The target was a bacterial DUF1667 domain-containing protein, and the binder a 124-residue nanobody. The site centred on a short, valine-rich strand of the target and its neighbouring loops.

Target sequence: MKKHEMICIVCPMSCHLEVDLDDQGQVLNVAGNACNRGDVYARKELTNPTRMLTSTVKILGAMYERLPVITSSDIPKGMMFEVMKALAHVEVVAPIKMNEVIIKNVCGLDVDIIASRSMERTH

Starting nanobody: EVQLVESGGRLVRTGGSLRLSCAASGFTSSIQTMGWFRQAPGKEREVVAAILVDSDPTWHADFVKGRFTISRDNAKNTVYLQMNSLKPEDTAVYYCAASQSRVINLLGTNYDYWGQGTQVTVSS

Co-folded model of the target and the binder:
Amino acid sequence: MKKHEMICIVCPMSCHLEVDLDDQGQVLNVAGNACNRGDVYARKELTNPTRMLTSTVKILGAMYERLPVITSSDIPKGMMFEVMKALAHVEVVAPIKMNEVIIKNVCGLDVDIIASRSMERTH
Amino acid sequence: EVQLVESGGRLVRTGGSLRLSCAASGFTSSIQTMGWFRQAPGKEREVVAAILVDSDPTWHADFVKGRFTISRDNAKNTVYLQMNSLKPEDTAVYYCAASQSRVINLLGTNYDYWGQGTQVTVSS
């Protein structure tokens, strides 16, 4: 049995968590959480961590050459490299409004890539 | 459900002209972007031109600069590709595509609906 300490970041309580793991990395117990969200957070983070991803894509016809983009929700941490590779090949044309979908279901995930800022067409 | 039907592809001589049409039917109010793609044998599909259907921004690939023009007929939900000064390298199957996105994307992965394609052959 392994003990792992972490801080819950779900709410302002910032609970200090103690997580018991078996030899196979499965969560046996979570302690120190003030609410169920701390338990869920610990189990997810240690077994299936997810993150928001921000990046840029190439844009034509705008003042700048790159358009900031963000994922519509968290993606599996292990998918971040694949998503970055998919973004490297993307070219879009101005004008683009904030929150417009750049890639739907990126890399087969139930997650879109959306514009995080608007950019107008300058020619 | 949206369906796209291309028409107008045929054999033409080098230097000739041809107009392709793409008629959209079904739930066409969801369509925000339409475009033309082409695929020659042994090559990857490539974008030719695209248009936002509720405004006039258009885009054309450099390899068709000045020769092809995308346009639309608002009343008929139809998009056209006027092809002038045709070259043998323009020989391909031409596909119409439509997207619910207002973003003109140069990769085909963001297009929701595709036609079956129309063959354009340019002889020397």

All structures and binding outcomes here were computed, not measured. Residues are numbered sequentially along each chain, without an antibody scheme.

At the start, the nanobody's CDR3 loop lay along that strand, with Ile104 and Leu106 making backbone hydrogen bonds to the target's Val93 and Glu91. In CDR2, Trp59 rested on the target's Val93, and the backbone of Thr58 hydrogen-bonded to the target's Arg121.

The first swap took binder leucine 106 to isoleucine. Besides making its backbone bond, the leucine lay against the target's Glu91 and Val93. The variant came with a loss of predicted affinity and was dropped. It could not be placed reliably on the target, so its contacts were unknown. Isoleucine is similarly hydrophobic but branches nearer the backbone, which suggested that shape mattered here.

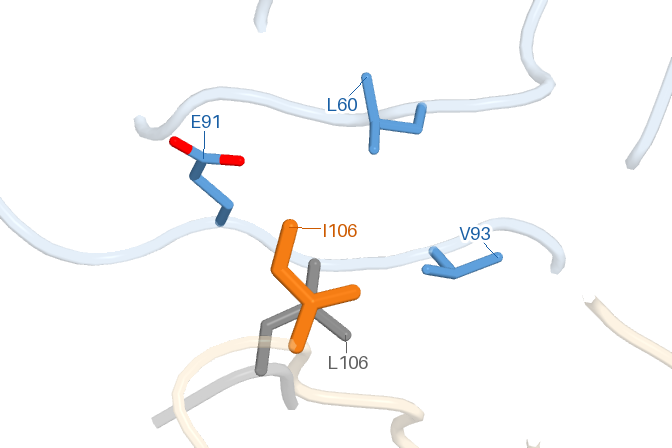
Leucine 106 to isoleucine, with the old side chain in gray, the new one in orange and the target's Leu60, Glu91 and Val93 in blue. Throughout, dashed lines are the polar contacts of just the one model drawn; the text counts only contacts that most of the models share.

Next came binder arginine 102 to lysine, where the arginine only grazed the target's Glu100. The swap seemed to help predicted binding and was carried forward. Lysine kept the positive charge and the same faint contact, so the contacts did not explain the gain.

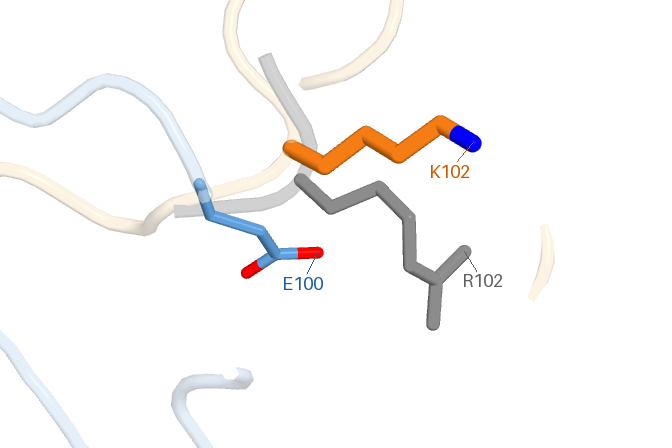
Arginine 102 to lysine, beside the target's Glu100.

Binder asparagine 105 to phenylalanine replaced a residue that touched the target's Val92 and hydrogen-bonded to the backbone of its Ile102. In predicted binding, this variant was superior to the best design so far and took its place. The ring settled against the target's Val90, Val92 and Ile102, and binder Leu106 now reached the target's Leu60. Covering this hydrophobic patch probably outweighed the losses, which included a hydrogen bond from binder Ser101 to the target's Val101.

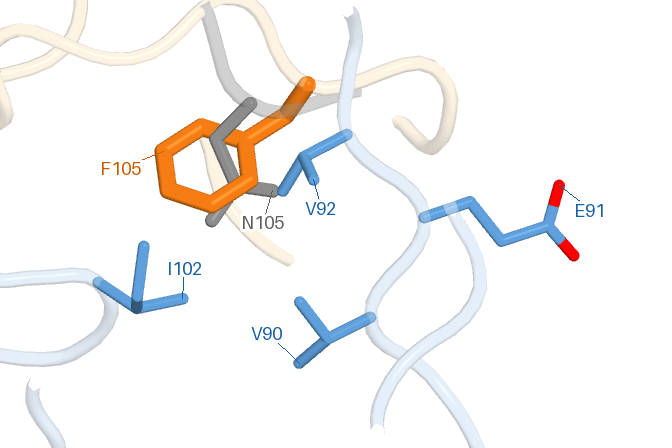
Asparagine 105 to phenylalanine, with the target's Val90, Glu91, Val92 and Ile102.

Two binder swaps then came together, isoleucine 104 to leucine and leucine 106 to serine. The old residues formed the backbone bonds to the strand, with the isoleucine lying on the target's Val93 and the leucine on its Leu60, Glu91 and Val93. The pair was a large loss for predicted binding. The nanobody shifted: its Leu104 now bonded to the target's Glu91, its Ser106 merely brushed the target's His89 and Val90, and CDR2 contacts fell away. Losing hydrophobic bulk at binder position 106 was a plausible cause, though neither swap was isolated.

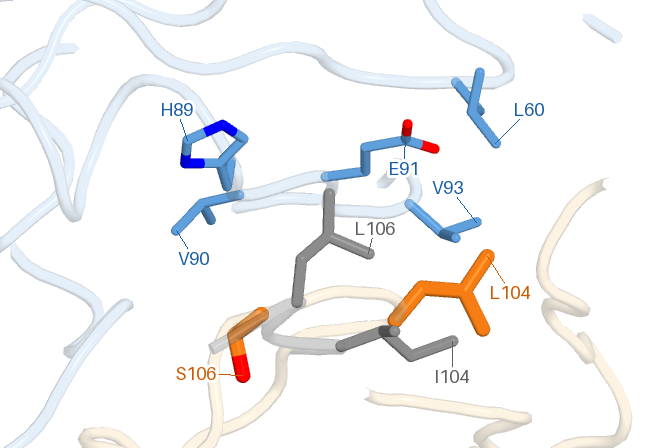
Isoleucine 104 to leucine and leucine 106 to serine, with the old binder laid onto the new pose near the target's Leu60, His89, Val90, Glu91 and Val93.

Binder threonine 109 to serine trimmed a residue that just skimmed the target's His89. Afterwards, the nanobody was expected to bind about as before, and threonine stayed. Serine skimmed the same histidine, while binder Val103 eased off the target's Ile102. The missing methyl group probably contributed little.

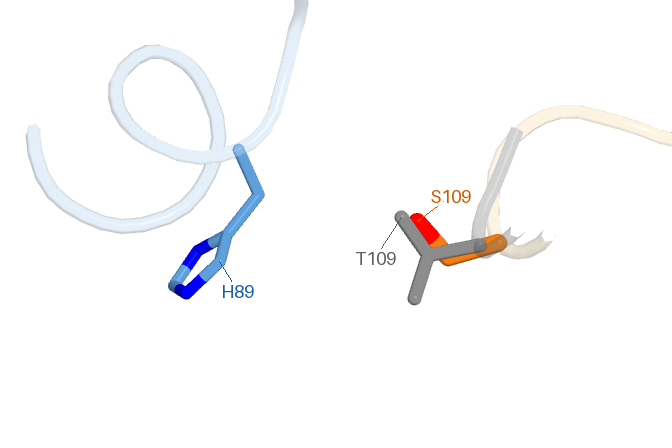
Threonine 109 to serine, next to the target's His89.

Another variant combined binder valine 103 to isoleucine with leucine 107 to phenylalanine. The valine sat among the target's Val92, Ile96 and Ile102, and the leucine against its His89 and Glu91. The swaps left the modelled hold far looser and were discarded. No dependable bound structure emerged. Both side chains had grown, so crowding at either position was possible.

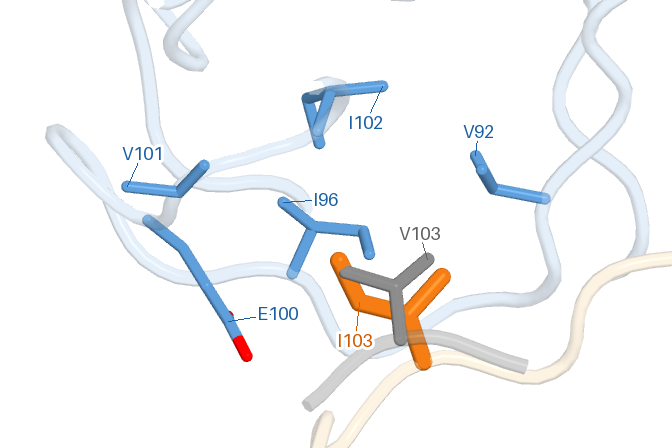
Valine 103 to isoleucine, among the target's Val92, Ile96, Glu100, Val101 and Ile102.

Binder leucine 106 to asparagine changed the side chain that rested on the target's Leu60, Glu91 and Val93. Predicted affinity fell sharply, so leucine remained. The variant's position on the target was uncertain. Asparagine is close to leucine in size, but its polar amide was probably a poor partner for this largely hydrophobic surface.

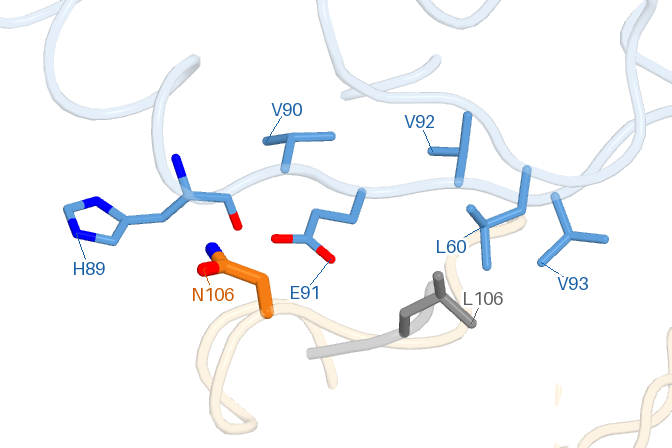
Leucine 106 to asparagine, laid onto the earlier design's pose beside the target's Leu60 and His89 through Val93.

Binder leucine 107 to arginine was then paired with threonine 109 to glutamate. The leucine leaned on the target's His89 and Glu91, while the threonine hardly reached that histidine. The pair appeared to help modelled binding, and both swaps entered the best design so far. Arginine touched the same target residues only lightly, and glutamate had no lasting contact. Elsewhere, binder Ser101 regained its bond to the target's Val101 and the backbone of binder Lys102 bonded to the target's Glu100, although binder Phe105 left the target's Val90. The loop may have seated better, and a positive charge may have suited the target's acidic Glu91, but this variant could not separate the two swaps.

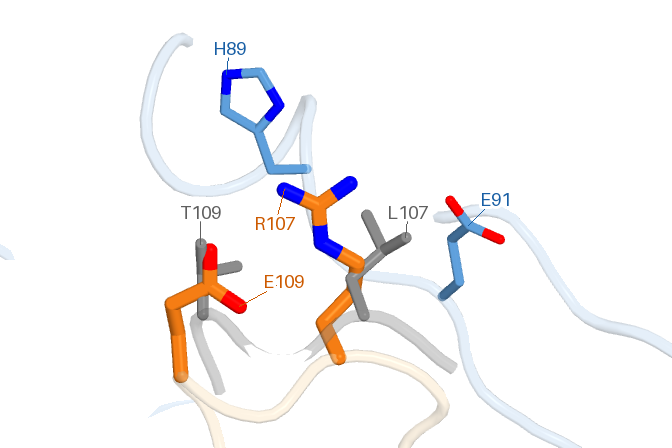
Leucine 107 to arginine and threonine 109 to glutamate, with the target's His89 and Glu91.

Binder phenylalanine 105 to leucine replaced the ring lying on the target's Val92 and Ile102. The result was predicted to be inferior to the best design so far and was set aside. Leucine made only glancing contacts across the patch. Some new contacts formed elsewhere, but binder Pro57, Thr58 and Lys102 lost interactions with the target's Pro95, Arg121 and Glu100, respectively. Being hydrophobic was apparently not enough without the ring's broad surface.

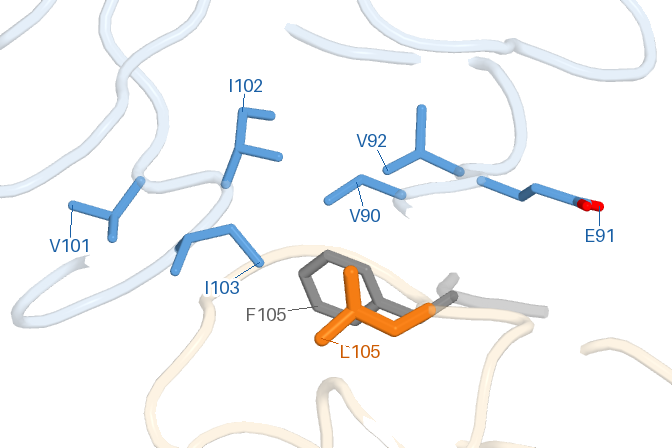
Phenylalanine 105 to leucine, with the target's Val90 through Val92 and Val101 through Ile103.

Binder glutamine 100 to arginine came with isoleucine 104 to leucine. The glutamine had no regular partner on the target, whereas the isoleucine met the target's Val93 through both backbone and side chain. Together the swaps were a large loss for computed binding, and neither was kept. Leucine preserved both contacts, but binder Ser101 and Lys102 lost their hydrogen bonds to the target. Isoleucine favours an extended backbone and may have steadied the loop, though the added arginine could also have been responsible.

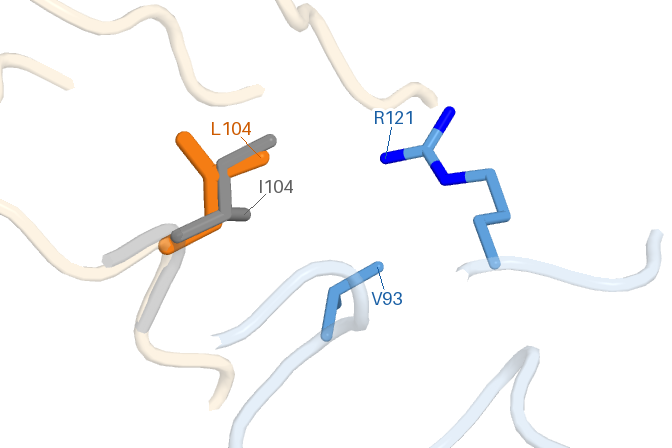
Isoleucine 104 to leucine, near the target's Val93 and Arg121.

Over in CDR2, binder tryptophan 59 to methionine changed another residue resting on the target's Val93. After this swap, the nanobody was predicted to bind far more loosely, so tryptophan stayed. Methionine still reached that valine, but the nanobody moved and its Ser101 and Lys102 hydrogen bonds disappeared. The rigid ring had probably braced it in a way a flexible chain could not.

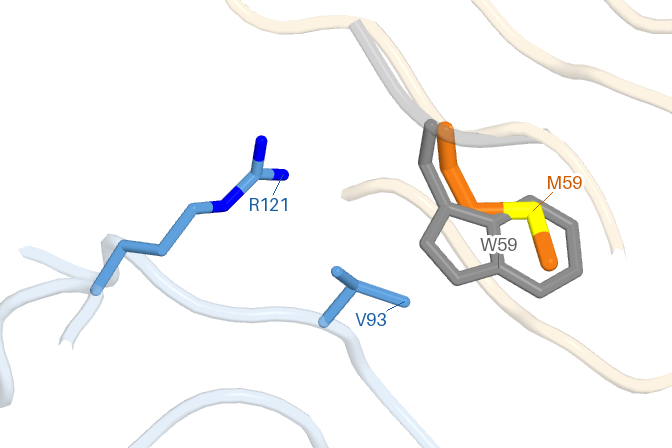
Tryptophan 59 to methionine, with the target's Val93 and Arg121.

Binder serine 101 to histidine replaced the small side chain bonded to the backbone of the target's Val101. This left the predicted grip looser, and serine was retained. Histidine lay against the target's Val101, Ile103 and Lys104 and bonded to that lysine's backbone, while binder Lys102 lost its bond to the target's Glu100. The added contacts may have come at the cost of nudging the loop out of place.

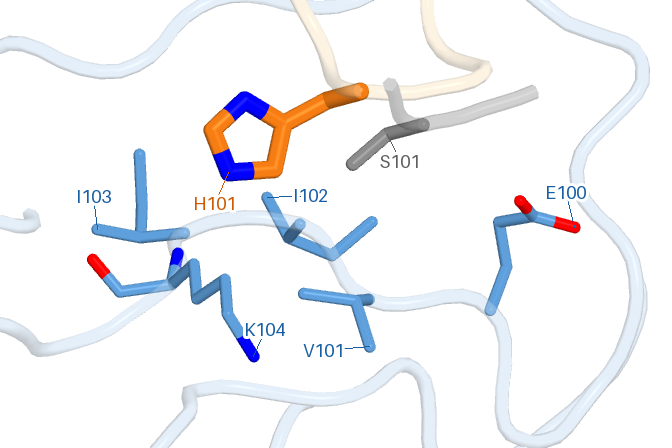
Serine 101 to histidine, alongside the target's Glu100 through Lys104.

Binder arginine 107 to leucine restored the original residue while keeping binder Glu109. The arginine had lightly touched the target's His89 and Glu91. The variant lost predicted affinity and was not adopted. Leucine pressed more closely on both residues, and binder Phe105 and Glu109 gained contacts, yet the binder's Ser101 and Lys102 hydrogen bonds vanished. This isolated a contribution from arginine, perhaps in letting the other end of the loop settle against the target.

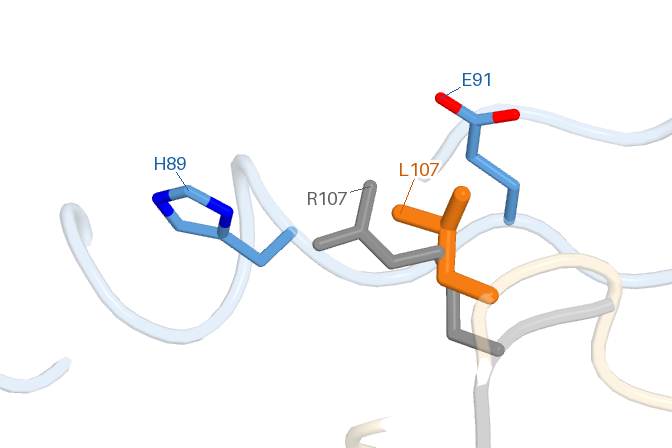
Arginine 107 to leucine, beside the target's His89 and Glu91.

Binder leucine 106 to histidine revisited the position touching the target's Leu60, Glu91 and Val93. The swap seemed to hurt predicted binding badly and was rejected. There was no trustworthy bound arrangement to inspect, but a flat, polar ring probably could not reproduce leucine's fit.

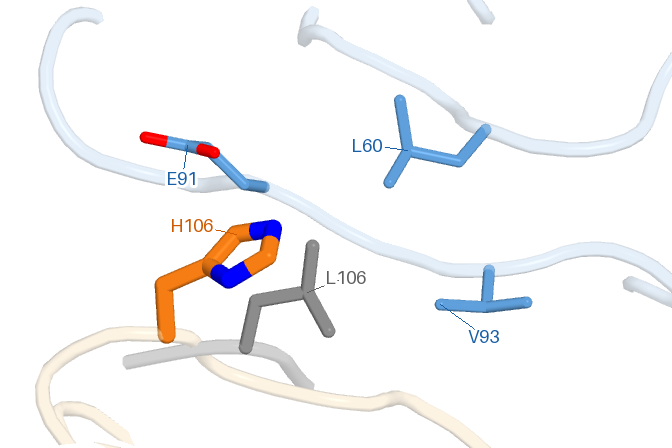
Leucine 106 to histidine, laid onto the earlier design's pose with the target's Leu60, Glu91 and Val93.

Binder serine 101 to methionine exchanged the hydroxyl that bonded to the target's Val101 for a longer, nonpolar chain. In modelled binding, the variant was far inferior to the best design so far, which stood. Its placement was unresolved. As with histidine, extra bulk may have been hard to accommodate, and methionine could not donate serine's hydrogen bond.

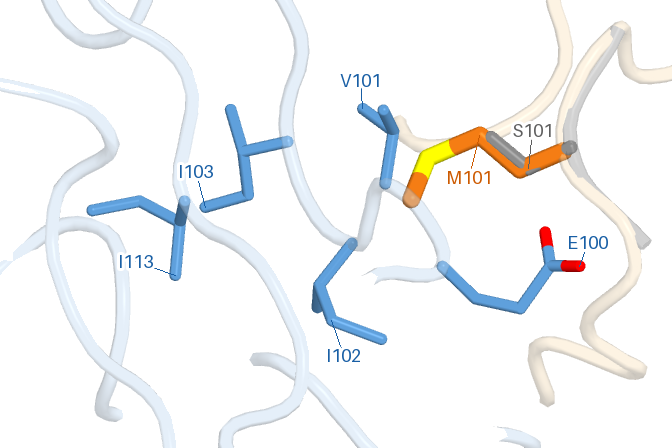
Serine 101 to methionine, laid onto the earlier design's pose near the target's Glu100 through Ile103 and Ile113.

Binder valine 103 to tryptophan was combined with leucine 106 to tryptophan. The valine nestled among the target's Val92, Ile96, Glu100 and Ile102, and the leucine against its Leu60, Glu91 and Val93. The pair was a heavy loss for predicted binding and was dropped. No convincing complex emerged. Either bulky ring, or both, may have kept the loop from lying along the strand.

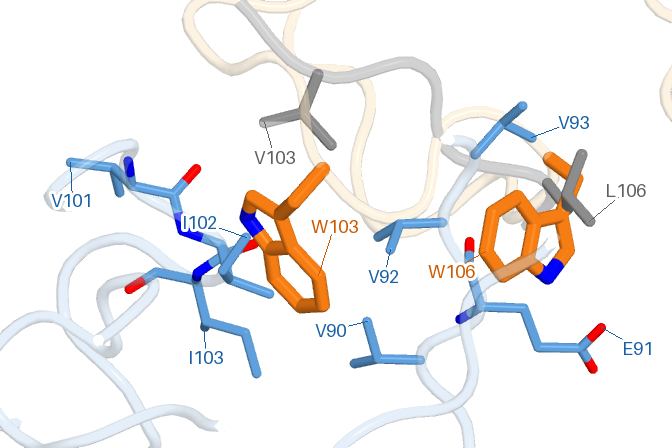
Valine 103 to tryptophan and leucine 106 to tryptophan, laid onto the earlier design's pose with the target's Val90 through Val93 and Val101 through Ile103.

The best design overall carried arginine 102 to lysine, asparagine 105 to phenylalanine, leucine 107 to arginine and threonine 109 to glutamate. It was predicted to bind far better than the start, with a confidently modelled interface.

Final nanobody: EVQLVESGGRLVRTGGSLRLSCAASGFTSSIQTMGWFRQAPGKEREVVAAILVDSDPTWHADFVKGRFTISRDNAKNTVYLQMNSLKPEDTAVYYCAASQSKVIFLRGENYDYWGQGTQVTVSS

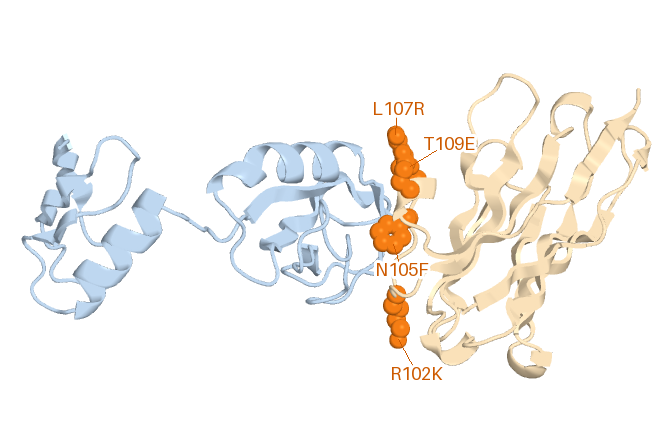
The whole final complex, with the target in pale blue, the binder in pale orange and side chains that differ from the start as orange spheres.

For this target, the predictions favoured a CDR3 that paired its backbone with the target's Glu91 and Val93 and covered the nearby hydrophobic surface. On the binder, that meant a compact Val103, a branched Ile104, an aromatic Phe105 and, most clearly, Leu106, where even isoleucine fell short. In CDR2, the large ring of Trp59 was preferred, alongside contacts from Pro57 and Thr58.

Around that core, the predictions favoured a small hydrogen-bonding serine at binder position 101, lysine over arginine at 102 and arginine over leucine at 107, while 109 looked tolerant. They argued against polar side chains at 106, extra bulk at 101 and giving up the rings at 59 or 105. Changes at 103 and 104 also fared poorly, but were only tried alongside other swaps. Extra contact alone was no guide, since some variants touched more of the target yet were predicted to bind less well.